# Nanobody recognition of a ClpX-type ZB domain

Exposed tryptophans offer a binder broad nonpolar surfaces, but here they lie among acidic, basic and amide side chains that are costly to strip of water. The site, formed mostly by loops, belongs to a ClpX-type ZB domain-containing protein from a Deltaproteobacteria bacterium.

Target sequence: MSDIQEDWRLQGQEWLREELLRYEQYKPQKAGSEHDHCEFCWTRFRTVAKEGVATEGYVTPDRRWICESCYEDFKLLFDWILEI

Starting nanobody (VHH, 119 residues): QVQLVESGGGLVQAGGSLRLSCTASGRTSSIGYNAWFRQAPGKEREFLATVDVSDGAAYYMDSVKGRFTISRDKGKNTVYLQMDSLKPEDTAVYYCTAKTPTRRGGNYWGQGTQVTVSS

Modelled complex:
């Protein structure tokens, strides 16, 4: 609890509390866009696997992405709801 | 939109110092946080330090705490990374970032500046 509260990844994301998330393969919103970033650790999301890049993860209804590591680390703090 | 341009990188001997600068332009009033990252070839991008724009509070990773200092000049929309006691392990491309912490906001990155520390 205290270690998570001091985590550098937590930078004003209170608007993400209780969001409905889906687990998806990464798909950019716009044609020609190459990547998005995790809302917490800024890890890149791309469609092609590379070292240090996520190809799938958790996404909000408005297409904001959260990597697997940050989901596992913060899911209790944010009370996320996983849609099946 | 926010654009970021880093400068101040270069070659320096171990034990030396450099100051990196990052100037923001565009819709800068919405920036809530600035940060510095670095990436050595073949490694993951590494978070180093962040500063909260509203109160100047800073946080540092242990690997750089005591050696690096993040600061801002409000009047110039510029964030700095003062790097002291540089080691060869600090060799990397350094990136500044800006975060607008709202649902409609985003994360913005500069193009990077190379820092090379020779032994």

All structures and binding outcomes here came from computation, and none was measured. Numbering is sequential along each chain and follows no antibody scheme. A script chose the substitutions, and each candidate was compared with the template, the best design up to that point. Substituted residues always belong to the binder, and their contact partners to the target.

## The three CDR loops

Y33P/R103Y/G105T altered CDR1 and CDR3 of a starting design that had no reliable placement on the target, and so no assignable contacts. The candidate came out behind in the prediction. It too lacked a dependable pose, leaving the loss unexplained.

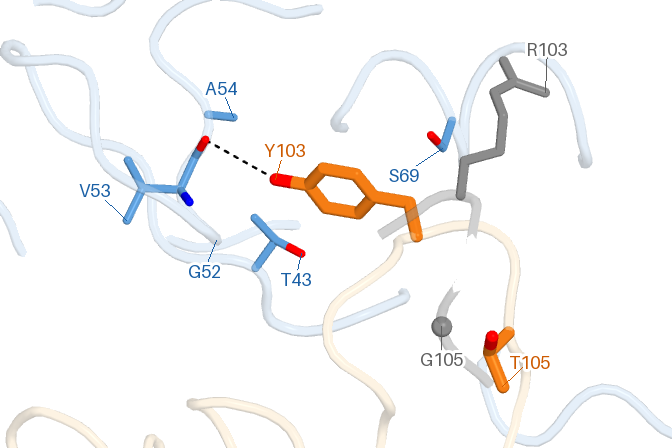
R103Y and G105T near target Thr43, Val53 and Ser69, with the old binder overlaid on the new pose (old side chains gray, new ones orange, target residues blue). Here and below, any dashes link polar atoms that lie close in one sampled model; the discussion ignores those that don't recur across predictions.

Y33T/Y59E/K99N changed a residue in each CDR, again with no known partners. The prediction put it behind the template. Its placement was also uncertain, so no individual substitution could be blamed.

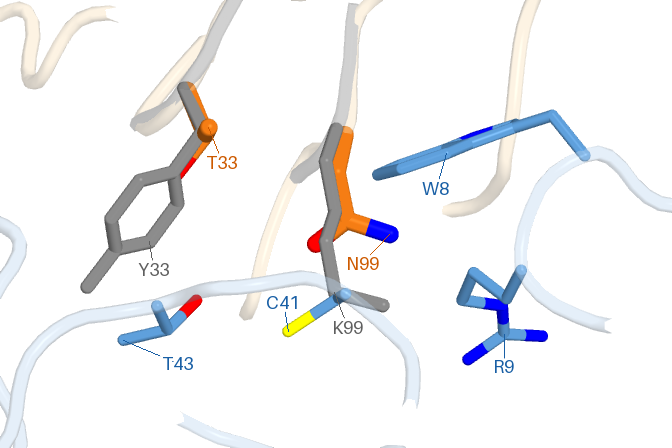
K99N and Y33T near target Trp8, Arg9 and Cys41, with the old binder overlaid on the new pose.

R104K/N107D replaced two CDR3 residues whose partners were likewise undefined. It came out ahead in the prediction and became the template. A credible pose emerged, with Asp107 hydrogen-bonded to target His37 and resting against it and Trp42, despite the like charge of nearby Glu39. Lys104 found no consistent partner, which suggested, without proving, that the aspartate mattered more.

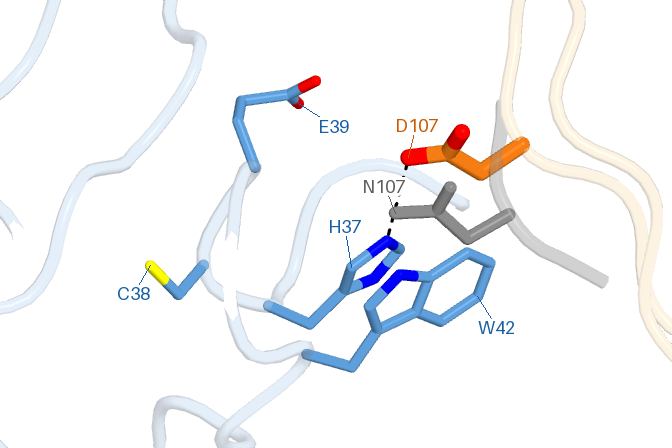
N107D beside target His37, Glu39 and Trp42.

## CDR3 and the surface around target Trp15

R103E/Y108A removed a tyrosine with no lasting contact and a well-connected arginine. Arg103 had lain against target Trp15, hydrogen-bonded to its backbone, formed salt bridges with Glu19 and Asp62, and bonded to Arg64 through its own backbone. This candidate fell behind in the prediction. The pose became unreliable, plausibly because glutamate would repel both acids.

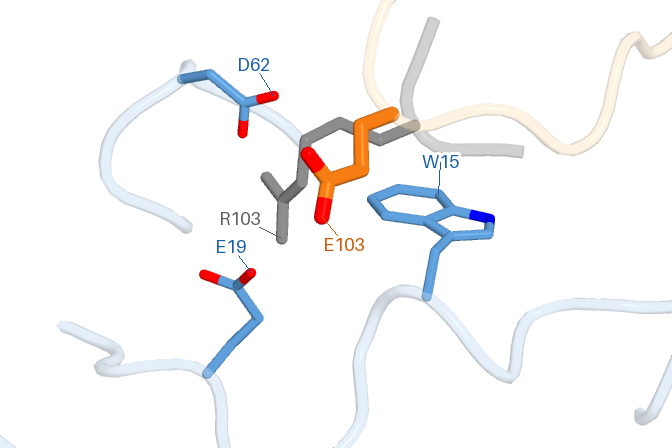
R103E with target Trp15, Glu19 and Asp62.

T97V/R103I replaced the same arginine, along with a threonine touching target Trp42. It also came out behind in the prediction, with no clear placement. Isoleucine could not form the salt bridges, though valine may have shared the blame.

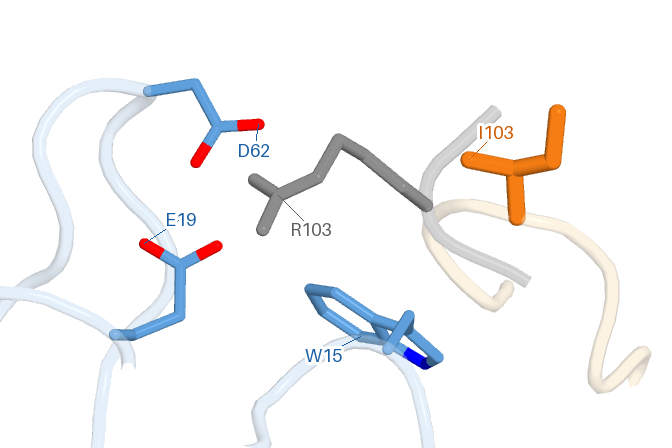
R103I with target Trp15, Glu19 and Asp62.

P101D exchanged a CDR3 proline that sat against target Gly12. The template stayed ahead in the prediction, and the candidate's pose was undefined. A negative charge was perhaps unwelcome at this acid-rich site.

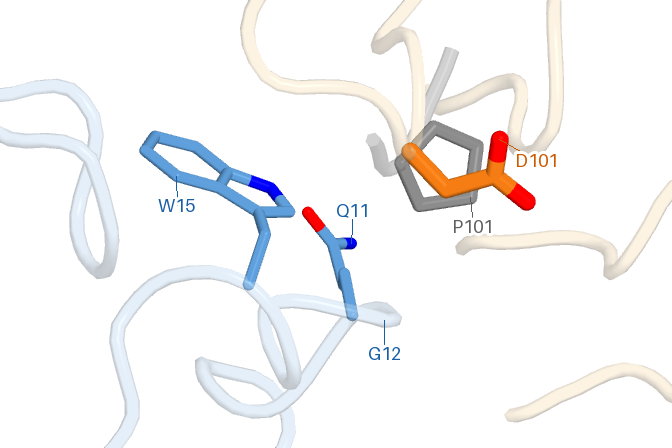
P101D with target Gln11, Gly12 and Trp15.

T50E/T102I/D107N altered CDR2 Thr50, hydrogen-bonded to target Gln11; Thr102, which grazed Trp15 and Arg64; and Asp107, the partner of His37. It came out far behind in the prediction and could not be reliably placed. Disturbing two hydrogen-bonding residues was a likely cause, but their effects could not be separated.

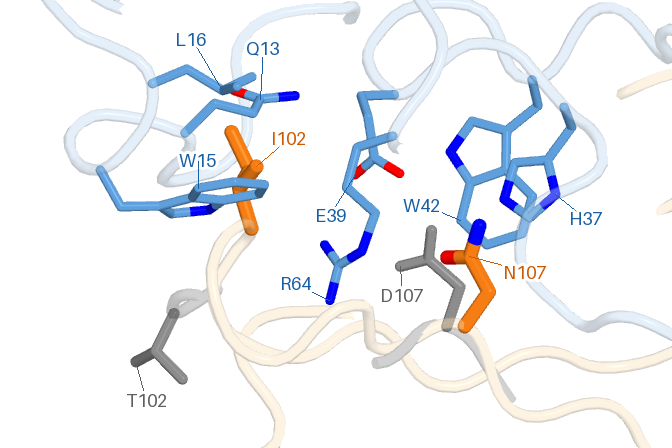
D107N and T102I near target Trp15, His37 and Arg64, with the candidate overlaid on the template's pose.

## The surface around target Gln11 and Trp42

Y33K/P101N replaced the CDR1 tyrosine lying against target Gln11 and the proline against Gly12. The prediction placed it far ahead, and it became the template. The pose shifted: Lys33 hydrogen-bonded to the backbone of target Glu39 and leaned on Trp42, while Asn101 only brushed Gly12 and Trp15. Binder Ala35, Phe37 and Arg45 gained contacts with target Trp42, His37 and His35, respectively, although Arg103 lost its salt bridge to Asp62. The benefit probably came from this broad reseating, which neither substitution could claim alone.

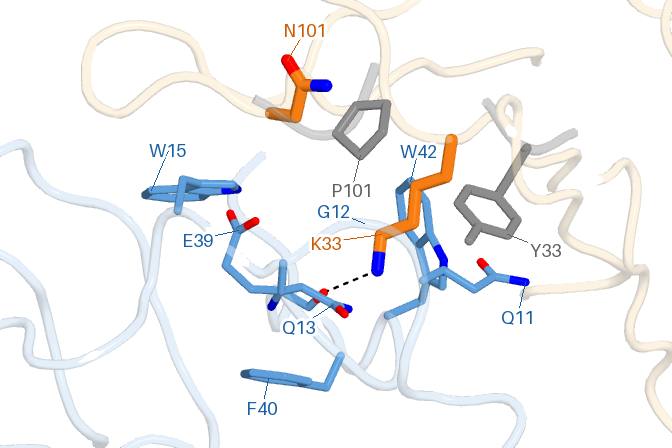
Y33K and P101N with target Gly12, Trp15, Glu39 and Trp42.

K33R/A35V/T50I enlarged three residues touching target Trp42. Lys33 also bonded to the Glu39 backbone, while Thr50 touched Trp8 and hydrogen-bonded to Gln11 and Trp42. In the prediction this candidate came out far behind. Arg33 gained a salt bridge with Glu39 but approached the like-charged Arg64. Val35 and Ile50 still met Trp42, yet isoleucine lacked the threonine's hydroxyl. Lost hydrogen bonds and crowding may have outweighed the new ion pair.

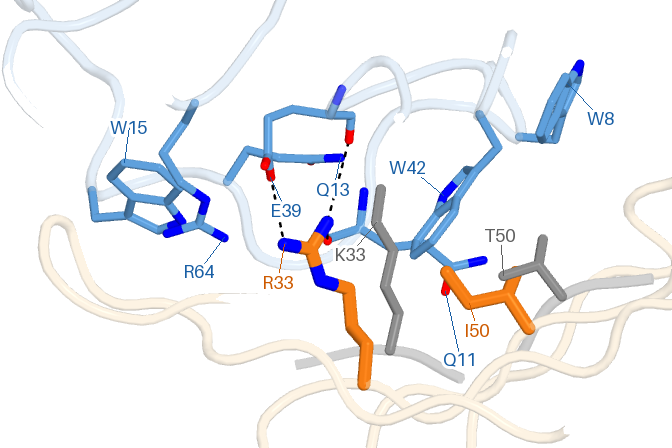
K33R and T50I with target Gln11, Glu39, Trp42 and Arg64.

K33Y/T102R restored the tyrosine in place of the lysine contacting target Glu39 and Trp42, and changed Thr102, whose backbone bonded to Arg64. It landed far behind in the prediction, without a trustworthy pose. Tyrosine may not have fitted the shifted arrangement, or Arg102 may have repelled target Arg64.

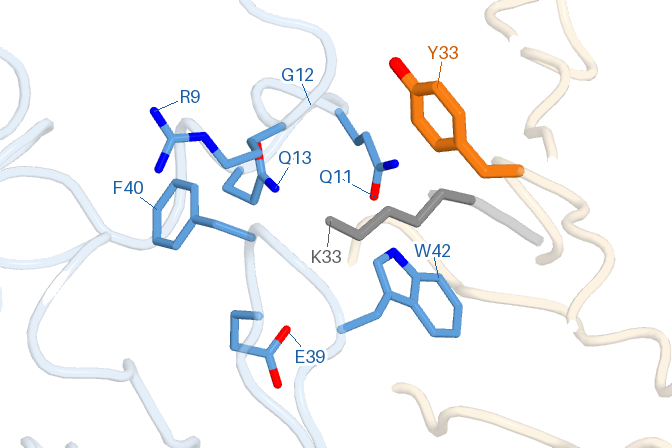
K33Y with target Gln11, Glu39 and Trp42.

Y59M/N101M replaced the CDR2 tyrosine against target Trp8 and the asparagine skimming Gly12 and Trp15. The candidate came out behind in the prediction. Met59 kept the Trp8 contact and Met101 reached Gly12 and Gln13, but framework Phe47 lost Trp8 and framework Arg45 lost His35. A flexible chain possibly supported the tryptophan less well than a ring.

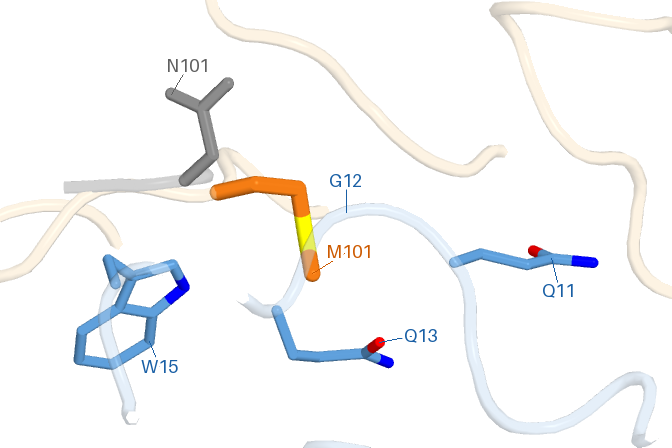
N101M with target Gly12, Gln13 and Trp15.

## CDR2 and the target's Asp62–Arg64 edge

K33T/D52Y/A57S changed the lysine at target Glu39 and Trp42, plus two CDR2 residues touching Gln11, Ala57 only faintly. The prediction left it far behind. No dependable pose remained to show why, though the β-branched threonine may have fitted poorly.

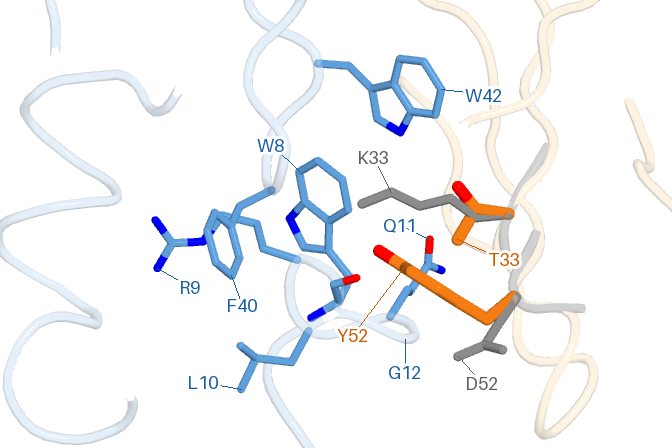
K33T and D52Y near target Trp8, Gln11 and Trp42, with the candidate overlaid on the template's pose.

S54R/A57S/K104G altered a serine with no regular partner, the alanine grazing target Gln11, and a lysine salt-bridged to Asp62. It came out ahead in the prediction and was carried forward. Gly104 hydrogen-bonded to Asp62 through its backbone, and binder Asn101 settled against Trp15. Arg54 had no stable partner and Ser57 still only grazed Gln11. Glycine may have let CDR3 seat more closely, although its effect was not isolated.

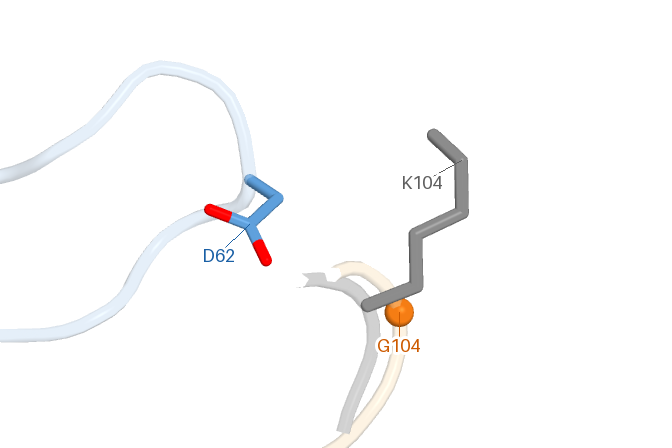
K104G beside target Asp62.

A35V/R103T changed the alanine against target Trp42 and the arginine that touched Trp15 and Asp62 and paired with Glu19. This pairing came out far behind in the prediction, and its placement was uncertain. Valine may have crowded Trp42, or threonine may have been too short to reach the arginine's partners.

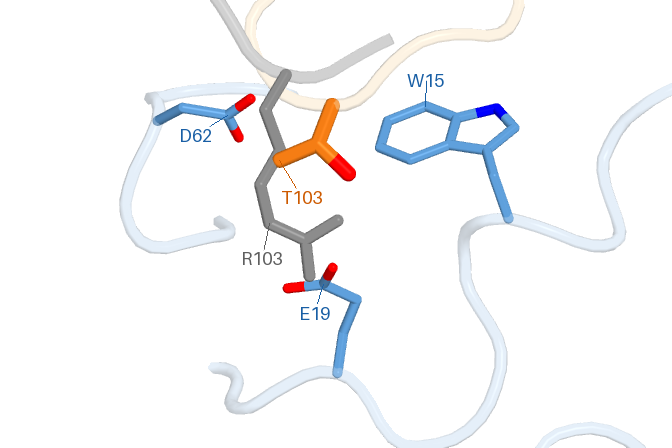
R103T with target Trp15, Glu19 and Asp62.

Y59R/G104L replaced the tyrosine on target Trp8 and the glycine bonded to Asp62. The template remained far ahead in the prediction. Arg59 still met Trp8, but Leu104 lost the Asp62 bond and only skimmed Arg64, while binder Lys33 let go of the Glu39 backbone. Leucine may have distorted the loop, with the lost aromatic ring another possible cost.

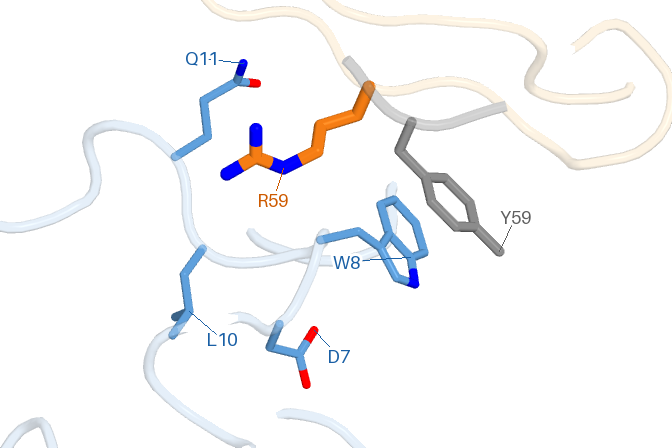
Y59R with target Asp7, Trp8 and Gln11.

D52W/T100S changed the aspartate against target Gln11 and a CDR3 threonine whose backbone bonded to Arg64. The two designs came out about level in the prediction, so the template stood. Trp52 covered Gln11 and Gly12, and Ser100 kept the backbone bond, which needed no particular side chain. Elsewhere, gains and losses appeared to cancel.

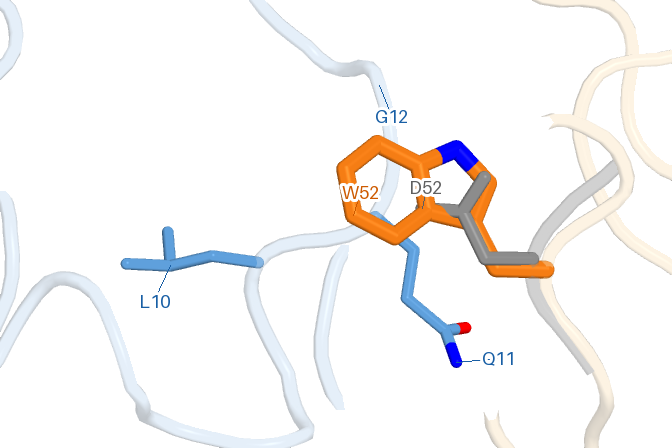
D52W with target Leu10, Gln11 and Gly12.

D52Y/G106S replaced that same aspartate and a glycine lightly touching target Arg64. The prediction again showed roughly a tie, and neither substitution was kept. Tyr52 retained Gln11 and hydrogen-bonded to the Trp8 backbone, while Ser106 remained peripheral. Position 52 evidently had room for a ring, making Thr33 the stronger suspect in K33T/D52Y/A57S.

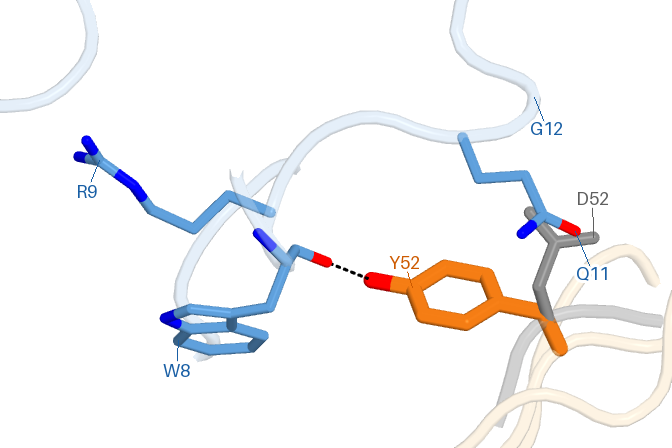
D52Y with target Trp8, Gln11 and Gly12.

## The side chains facing target Trp15 and Trp42

R103F exchanged the arginine contacting target Trp15, Glu19 and Asp62. It came out about even in the prediction and was not adopted. Phe103 touched only Asp62, while binder Asn101 gained a hydrogen bond to the Gly12 backbone. The salt bridge was therefore dispensable in this template, perhaps provided that a large, flat group took the arginine's place.

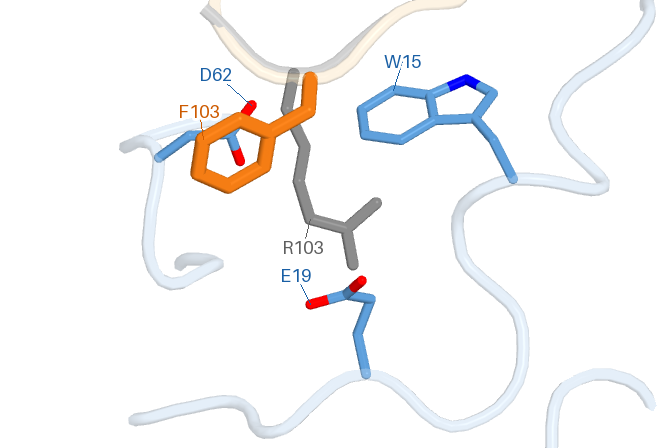
R103F with target Trp15, Glu19 and Asp62.

K33A shortened the lysine that touched target Gln13 and Trp42 and bonded to the Glu39 backbone. The candidate came out ahead in the prediction and became the template. Ala33 rested against Gln11. Binder Lys99 gained a hydrogen bond to Gln11 while losing its salt bridge to Glu39, and framework Phe37 and Arg45 met target Arg44. A small residue probably let its neighbours seat better and spared the cost of burying a charge.

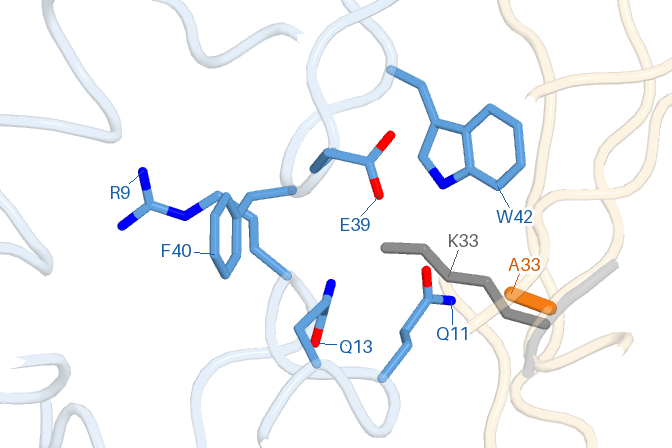
K33A with target Gln11, Gln13, Glu39 and Trp42.

## The whole interface

The best design overall carried Y33A/S54R/A57S/P101N/R104G/N107D. It came out far ahead of the start in the prediction, with a confidently modelled interface.

Final sequence: QVQLVESGGGLVQAGGSLRLSCTASGRTSSIGANAWFRQAPGKEREFLATVDVRDGSAYYMDSVKGRFTISRDKGKNTVYLQMDSLKPEDTAVYYCTAKTNTRGGGDYWGQGTQVTVSS

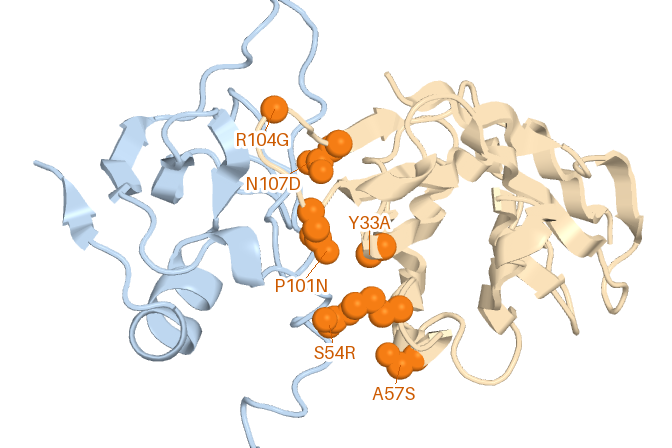
The final complex, with the target pale blue, the binder pale orange and the side chains that differ from the start as orange spheres.

The predictions favored covering target Trp8 and Trp42 with aromatic and small residues: binder Phe37, Phe47 and Tyr59 supplied rings, Ala35 fitted against Trp42, and Thr50 hydrogen-bonded to Gln11 and Trp42. Alanine was preferred at position 33, the clearest gain from a single substitution.

In CDR3, the modelled interface relied on polar and backbone bonds. Binder Lys99 engaged target Gln11 and Glu39, Asn101 the Gln11–Gly12 backbone, and Asp107 His37, while the backbones of Thr100 and Thr102 held Arg64 and that of Gly104 held Asp62. Position 103 accepted arginine or phenylalanine, and position 52 tolerated aromatics without benefit. Around the rim, binder Arg54 paired with target Glu14, and framework Glu44 with target Arg44, Arg46 and Lys50.

The predictions disfavored aspartate at position 101. On weaker evidence from combined substitutions, they also argued against acidic or β-branched residues at 103, valine at 35, leucine at 104, arginine, tyrosine or threonine in place of lysine at 33, and replacing Thr50, Tyr59 or Asp107.